# Shaping a nanobody for a DUF448 domain-containing protein

How do you grip a surface crowded with charge? The target, a DUF448 domain-containing protein from Chloroflexota, presents a site where arginines and a lysine mingle with acidic and nonpolar side chains. Covering charged groups strips away their water, so a binder must offer something in return.

Target sequence: MSTKEHVPERTCIACRQIKPKWELVRLVHTPKGDIEIDQRGKKPGRGAYLCKTRGCWELALARDRKNRLAHALRTEITPENRVTLAEYSKTLPSTAMAA

Starting nanobody: DVQLVESGGGLVQPGGSLRLSCAASGDTVSNYDMGWYRQAPGKQRELVATILTVGRPFYADSVKGRFTISRDNAKNTVYLQMNSLRPEDTAVYYCNAFSDSINEPAKDYWGQGTLVTVSS

Computed backbone of the complex, before any changes:
């Protein structure tokens, strides 16, 4: 019975904190092979969520053999795609917890 | 299975320092993203610092410049050096060993925690 009644929540794959969905950015692996930002939550495919903070994106995009974003989306992140996502992350604040 | 034991917590005045230790057994710490999380009463657990398998550290913005994570593979131990402590750093600190890759099941091991209290 009891879902959380007001706000759908998701877990950030970087910091693993549970947050309201609107505090997170959804990323999807599209059939075209790229990881894209899904601003409206409508793109088909496997999704992953990141906080709207630069730090969480830096951690998620860090190249490592155990990459969390690559695992969540079941794809490798190409160098070109990483640059695109990193540029997006620079538009985000360094701290998400200021409301 | 990995077992993690934290130590080094205690009571300290604002501005003070503590060093937390996380001794691991059952596997090598370099096989995991090793991390420190903390949980204050009434709050959810939050990431403080992590050190990736390749040795690259990451920090929460609230602790950057004050906390340093490090790893000693020979001792199979991870450390958190906490300087310039503030009352808002008061929490139970947990060590975490995390492995999450395409080619293997996710592994997520936690210690029992060590309490840090920052109060005058």
């Amino acid at each position: 019975m009891s879902t959380k009644e007001h706000v759908p929540e998701r877990t950030c794959i970087a910091c693993r904190q549970i947050k309201p969905k609107w505090e997170l950015v959804r990323l999807v692996h599209t059939p075209k092979g790229d990881i894209e930002i899904d601003q409206r939550g409508k793109k088909p495919g496997r999704g992953a969520y990141l906080c709207k903070t630069r730090g969480c994106w830096e951690l998620a995009l860090a190249r490592d053999r155990k990459n969390r974003l690559a695992h969540a989306l079941r794809t490798e992140i190409t160098p070109e795609n990483r640059v695109t996502l990193a540029e997006y992350s620079k538009t985000l604040p360094s701290t998400a917890m200021a409301a | 299975d990995v077992q993690l034991v934290e130590s080094g917590g205690g009571l300290v005045q604002p501005g003070g320092s503590l060093r937390l230790s996380c001794a691991a057994s059952g596997d090598t710490v370099s096989n995991y993203d090793m991390g420190w999380y903390r949980q204050a009463p009434g709050k959810q657990r939050e990431l403080v610092a992590t050190i990736l398998t390749v040795g690259r550290p990451f920090y929460a913005d609230s602790v950057k410049g004050r906390f340093t994570i490090s790893r000693d593979n020979a001792k199979n131990t991870v450390y958190l050096q906490m300087n310039s402590l503030r009352p808002e750093d008061t929490a139970v600190y947990y060590c975490n060993a995390f492995s999450d890759s395409i080619n293997e099941p996710a592994k997520d091991y936690w210690g029992q925690g060590t309490l840090v209290t920052v109060s005058s």

All structures and binding outcomes here come from a model, and none has been measured. Numbering is sequential along each chain and follows no antibody scheme. Residues belong to the nanobody unless marked as the target's. Each mutant is made from, and compared with, the best design so far, called the incumbent.

## Tyr32Leu + Phe58Leu

Tyr32 in CDR1 has no steady partner, while Phe58 in CDR2 rests on target Glu58, Leu59 and Ala62. Can leucines replace both rings?

Prediction: The modelled interaction gets much weaker, and no reliable pose emerges. Lost packing by Phe58 is a plausible cause, though Tyr32 may also support its own loop.

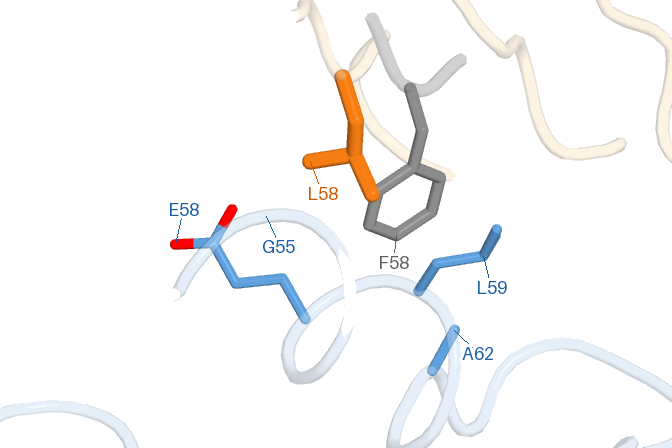
Phe58Leu, with the old side chain gray, the new one orange, and target residues including Glu58, Leu59 and Ala62 blue. These views use one predicted model apiece and draw its polar contacts as dashes; the text goes by what most predictions agree on, which may be fewer bonds.

## Tyr32Leu + Leu52Ile

Leu52 in CDR2 lies against target Asp64. What if it becomes isoleucine while the unpartnered Tyr32 becomes leucine?

Prediction: Predicted binding is far weaker, with no dependable placement. Isoleucine branches nearer the backbone and may fit poorly, but Tyr32Leu, shared with the previous mutant, could explain both results.

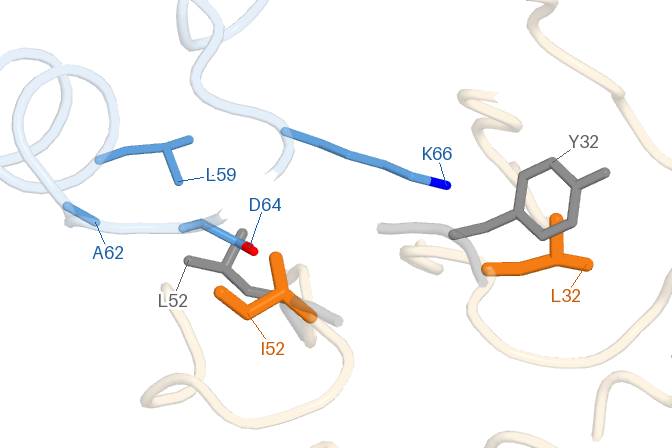
Leu52Ile + Tyr32Leu overlaid on the incumbent's pose, near target Leu59, Ala62, Asp64 and Lys66.

## Leu52Phe + Asp100Asn

Leu52 touches target Asp64, and Asp100 in CDR3 packs against and hydrogen-bonds to target His71. What follows from a ring at 52 and a neutral amide at 100?

Prediction: The pair is predicted to impair binding severely, leaving the pose uncertain. Phenylalanine may crowd CDR2, although its effect cannot be separated from that of asparagine.

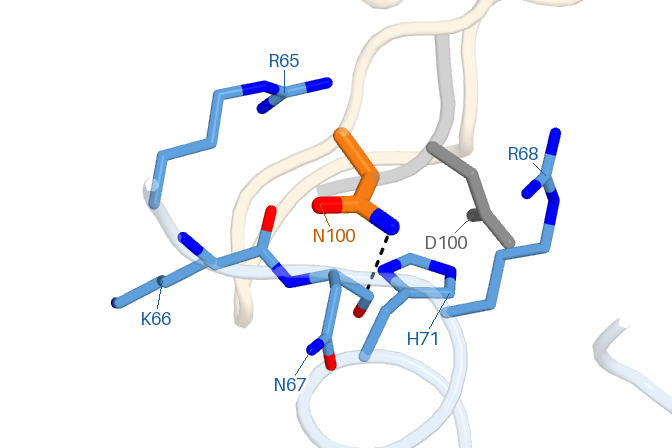
Asp100Asn beside target Lys66, Asn67, Arg68 and His71.

## Ser30Arg + Phe98Leu

Ser30 in CDR1 grazes target Arg65, and Phe98 in CDR3 lies against target Arg16 and Arg68. How do an added positive charge and a smaller nonpolar side chain fare?

Prediction: Predicted binding is much stronger, and this mutant becomes the incumbent. Arg30 finds no steady partner, while Leu98 packs against target Arg68. Asp100 gains packing and a salt bridge with that same arginine. Target Asp64 loses its hydrogen bond to Thr53, but also its closeness to the like-charged Asp33. Removing the ring may let CDR3 settle around target Arg68, though neither change is tested alone.

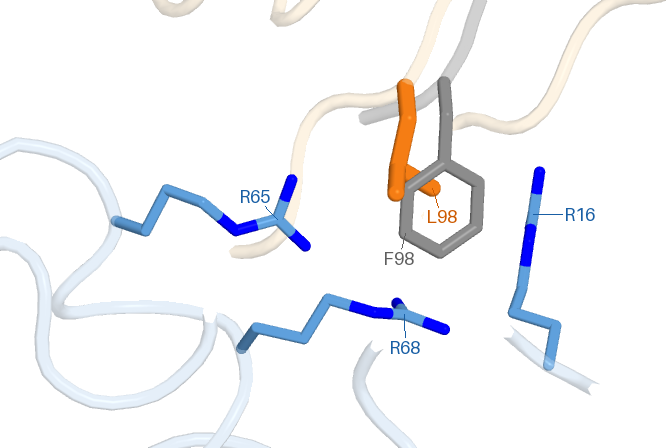
Phe98Leu among target Arg16, Arg65 and Arg68.

## Leu98Asp + Glu104Asn

Leu98 touches target Arg68, and Glu104 in CDR3 makes a backbone hydrogen bond with target His71. Does an acid at 98, paired with an amide at 104, suit this basic patch?

Prediction: The modelled interaction gets far weaker. Asp98 forms salt bridges with target Arg16 and Arg68, but Tyr37 and Asn96 lose their hydrogen bonds to target Arg16, and Asn104 has no steady contact. The new charge pairs may not repay the cost of shedding water and disturbing existing bonds.

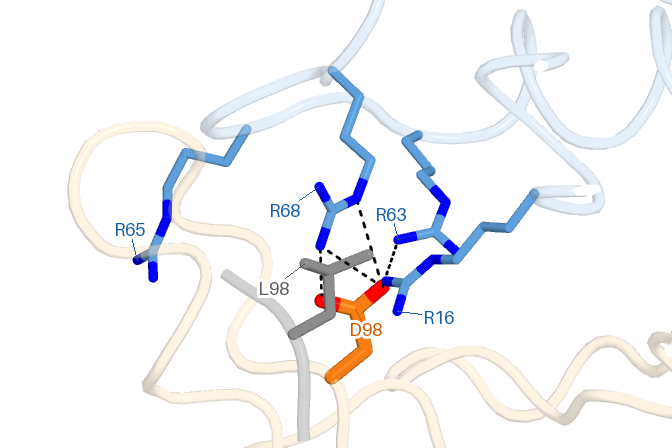
Leu98Asp among target Arg16, Arg63, Arg65 and Arg68.

## Ala106Ile + Asp108Gln

In CDR3, Ala106 brushes target His71, and Asp108 forms a salt bridge with target Arg16. What happens with more bulk at 106 and no charge at 108?

Prediction: These changes are predicted to impair binding greatly, and no clear pose results. Losing the salt bridge is a likely contributor, perhaps alongside crowding by isoleucine.

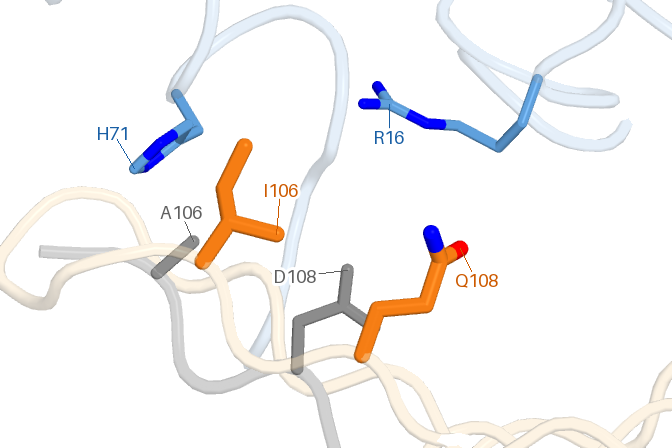
Ala106Ile + Asp108Gln with target Arg16 and His71.

## Asp33Gln + Leu52Val

In the incumbent, Asp33 in CDR1 lacks a steady contact, and Leu52 rests on target Ala62. How does neutralizing one and shortening the other play out?

Prediction: Predicted binding is much weaker, without a trustworthy pose. Valine may fall short of the target, or Asp33 may supply longer-range attraction to this basic site.

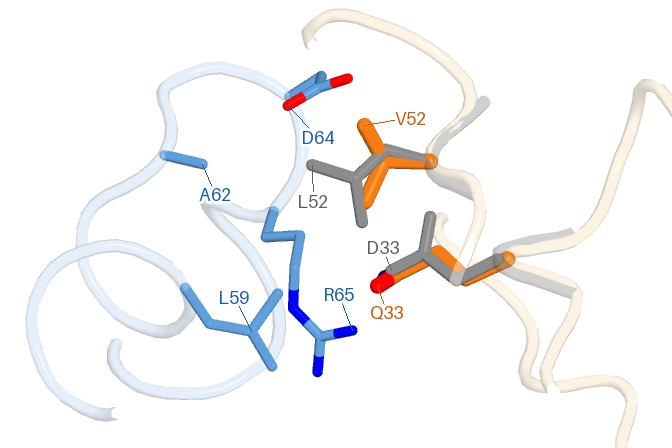
Leu52Val + Asp33Gln overlaid on the incumbent's pose, near target Leu59, Ala62, Asp64 and Arg65.

## Val54Ile + Leu98Arg

Val54 in CDR2 has no stable partner, while Leu98 meets target Arg68. What do a larger branched side chain and an arginine bring?

Prediction: The modelled interaction gets much weaker, and its geometry is unresolved. Arg98 would sit near target Arg16 and Arg68, making repulsion a reasonable guess, though Ile54 may contribute.

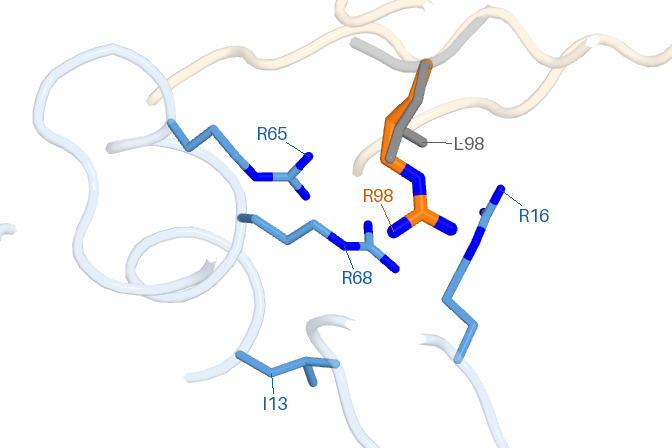
Leu98Arg overlaid on the incumbent's pose, near target Ile13, Arg16, Arg65 and Arg68.

## Phe58Leu + Ser101Gln

Phe58 spans target Glu58, Leu59 and Ala62, and Ser101 in CDR3 has a backbone hydrogen bond with target His71. What if the first shrinks and the second grows?

Prediction: Predicted binding is far weaker. Leu58 reaches only target Leu59, and Gln101 trades the hydrogen bond for packing on target Lys66. Arg56 gains a salt bridge with target Glu58, but Asp33 nears the like-charged target Asp64. Both mutants carrying Phe58Leu fare badly, suggesting that the ring's breadth matters.

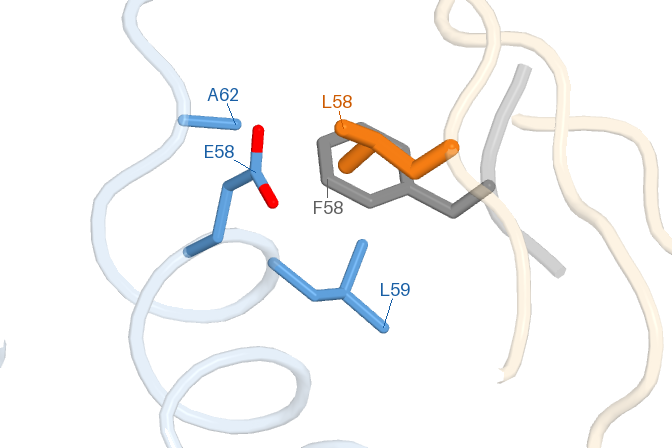
Phe58Leu against target Glu58, Leu59 and Ala62.

## Leu52Pro + Asp108Ile

Leu52 contacts target Ala62, and Asp108 pairs with target Arg16. Can proline and isoleucine take their places?

Prediction: The combination is predicted to impair binding sharply, with no convincing pose. Proline may distort the CDR2 backbone, and isoleucine cannot form a salt bridge.

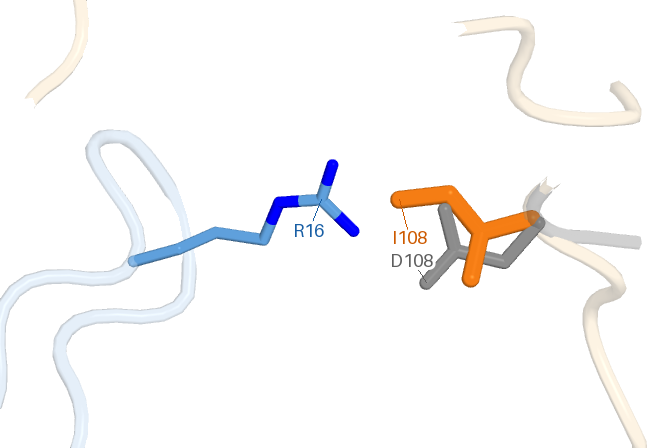
Asp108Ile overlaid on the incumbent's pose, beside target Arg16.

## Phe58Tyr + Pro105Tyr

Phe58 covers target Glu58, Leu59 and Ala62, whereas Pro105 in CDR3 only skims target His71. What does tyrosine do at both positions?

Prediction: The modelled interaction gets far weaker, and the nanobody cannot be placed reliably. The added hydroxyl at 58 may be hard to accommodate, or CDR3 may need the stiffness of proline.

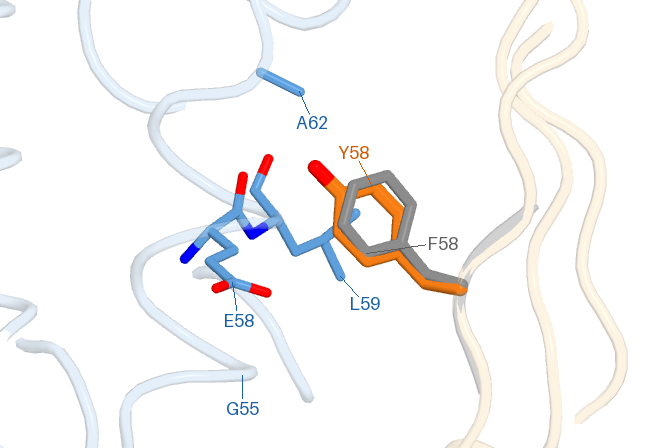
Phe58Tyr near target Gly55, Glu58, Leu59 and Ala62.

## Asp100Ser + Ile102Leu

Asp100 touches target Asn67, Arg68 and His71, forming a salt bridge with the arginine. Ile102, also in CDR3, lies on target Ala70, Thr75 and Glu76. What comes of a neutral serine and a shifted branch point?

Prediction: Predicted binding is stronger, and both changes carry forward. Ser100 still packs against target Arg68 and His71, while Leu102 meets target Arg74, Thr75 and Glu76. Framework residues Leu47 and Asp61 gain contacts with target Met97 and Ala96, respectively. A better overall fit may outweigh losing the salt bridge and the backbone hydrogen bond of Ser101.

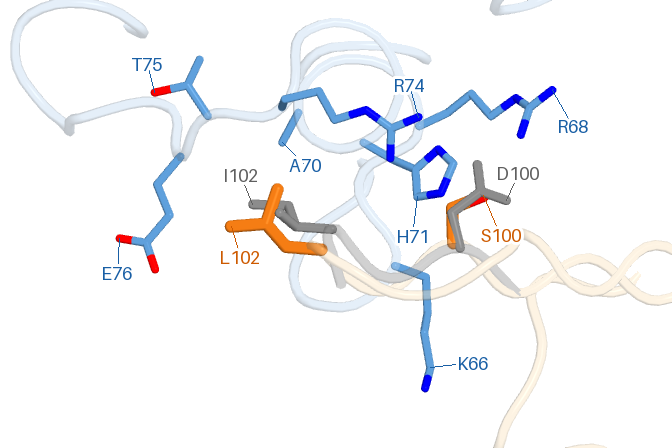
Ile102Leu + Asp100Ser with target Arg68, Ala70, His71, Arg74, Thr75 and Glu76.

## Ser100Thr

Ser100 sits against target Arg68 and His71. Does one extra methyl group matter?

Prediction: This change is predicted to improve binding, giving a new incumbent. Thr100 keeps those contacts and hydrogen-bonds to the backbone of target Lys66. In CDR2, Leu52 and Val54 gain contact with target Asp64. Here the credit belongs to a single change, whose branching may hold the hydroxyl in a useful orientation.

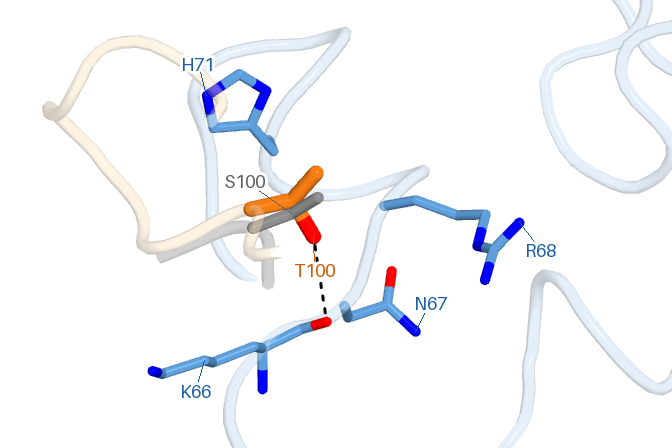
Ser100Thr beside target Lys66, Asn67, Arg68 and His71.

## Ala106Tyr

Ala106 scarcely reaches target His71. What does a large aromatic side chain do here?

Prediction: Predicted binding is much weaker. Tyr106 packs against target Arg68 and His71, but Asn31 loses its backbone hydrogen bond with target Lys66. Target Asp64 also loses packing by Leu52 and a backbone hydrogen bond from Val54. The ring seems to gain local contact by displacing the other loops.

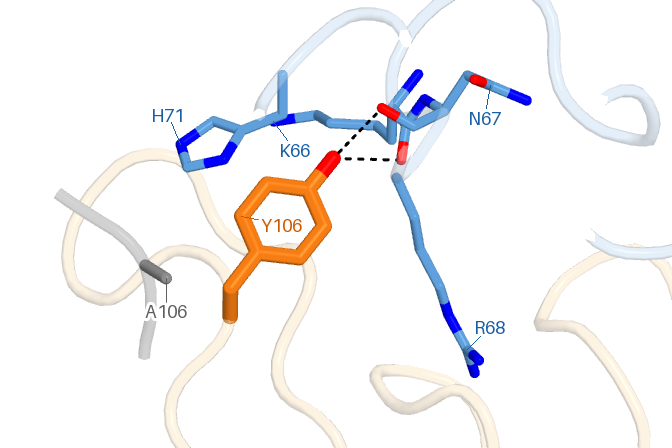
Ala106Tyr near target Lys66, Asn67, Arg68 and His71.

## Leu102Pro + Glu104Tyr

Leu102 rests on target Arg74, Thr75 and Glu76, and Glu104 makes a backbone hydrogen bond with target His71. How does this stretch respond to proline and tyrosine?

Prediction: The modelled interaction gets weaker. Pro102 has no steady contact, although Tyr104 packs against target His71 and Arg74. Asn31 and Ser99 lose their hydrogen bonds with target Lys66. The new ring probably cannot offset the lost packing and a reshaped loop.

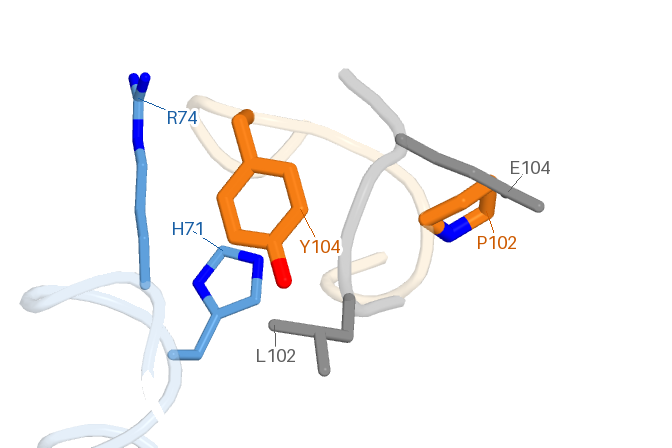
Leu102Pro + Glu104Tyr near target His71 and Arg74, with the incumbent overlaid on the mutant's pose.

## Leu98Phe + Thr100Asp

Leu98 now only grazes target Arg16 and Arg68. Thr100 bonds to the backbone of target Lys66 and touches target Arg68 and His71. What if both revert to their starting residues?

Prediction: The reversal is predicted to impair binding greatly. Phe98 packs against both arginines and Asp100 hydrogen-bonds to target His71, but Leu52 and Thr53 lose contacts with target Asp64, and Arg45 loses its backbone hydrogen bond with target Gln17. Since Arg30 and Leu102 remain, positions 98 and 100 matter as a pair, perhaps by setting how the whole nanobody sits.

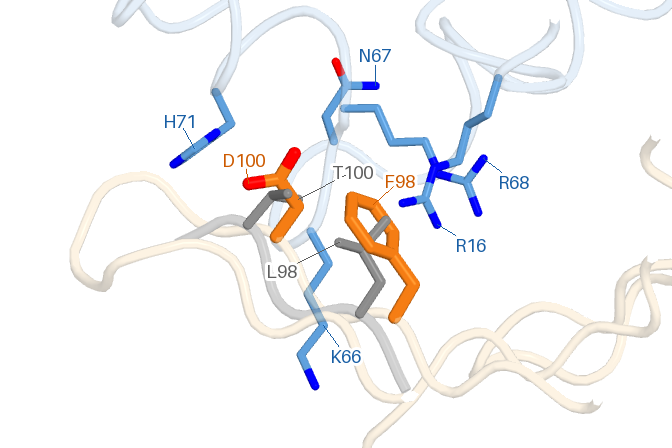
Thr100Asp + Leu98Phe with target Arg16, Lys66, Arg68 and His71.

## Leu52Tyr + Thr53Asn

Leu52 packs against target Leu59 and Asp64, and its neighbour Thr53 hydrogen-bonds to that aspartate. Do larger hydrogen-bond donors suit this spot?

Prediction: Predicted binding is far weaker, with no settled pose. Every replacement of Leu52 has fared badly, hinting at a need for its particular shape, but each came with a second change.

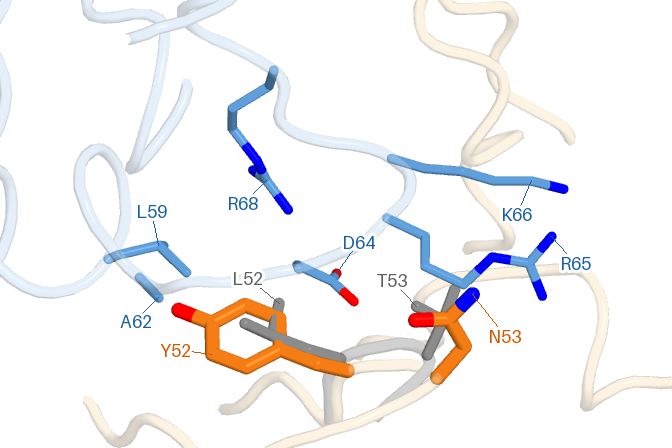
Leu52Tyr + Thr53Asn overlaid on the incumbent's pose, near target Leu59, Ala62, Asp64 and Lys66.

## What this target wants from a binder

The best design carries Ser30Arg + Phe98Leu + Asp100Thr + Ile102Leu. Its predicted binding is much stronger than the starting nanobody's, and its interface is modelled with confidence.

Final nanobody: DVQLVESGGGLVQPGGSLRLSCAASGDTVRNYDMGWYRQAPGKQRELVATILTVGRPFYADSVKGRFTISRDNAKNTVYLQMNSLRPEDTAVYYCNALSTSLNEPAKDYWGQGTLVTVSS

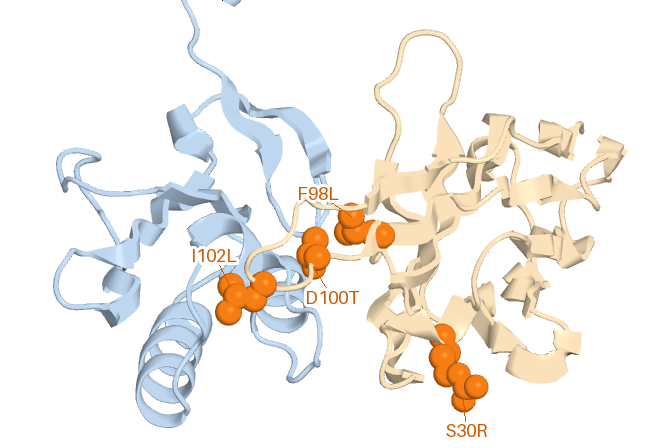
The whole final complex, with the target pale blue, the nanobody pale orange and side chains that differ from the start as orange spheres.

In CDR3, the predictions favor modest, uncharged side chains: leucine at 98 beside target Arg16 and Arg68, threonine at 100 bonding to the backbone of target Lys66, and leucine at 102 along target Arg74, Thr75 and Glu76. Only the advantage of threonine over serine is isolated, and Arg30 has no evident contact role.

They also favor keeping the polar network around target Arg16, with hydrogen bonds from Tyr37 and Asn96 and a salt bridge from Asp108, along with the pairing of Asp33 and target Arg68. In CDR2, the preferred arrangement has Phe58 spread over target Glu58, Leu59 and Ala62, with Leu52 packing against target Asp64 and Thr53 bonding to it. Framework residues Gln44, Arg45, Leu47 and Asp61 extend the interface, though no mutant tests them.

The predictions argue against charge at 98, bulk at 106, proline at 52 or 102, and removing the acid at 108, with most of that evidence coming from paired changes. They favor side chains that let all three loops engage together over those that add a local ring contact or salt bridge at the expense of bonds elsewhere.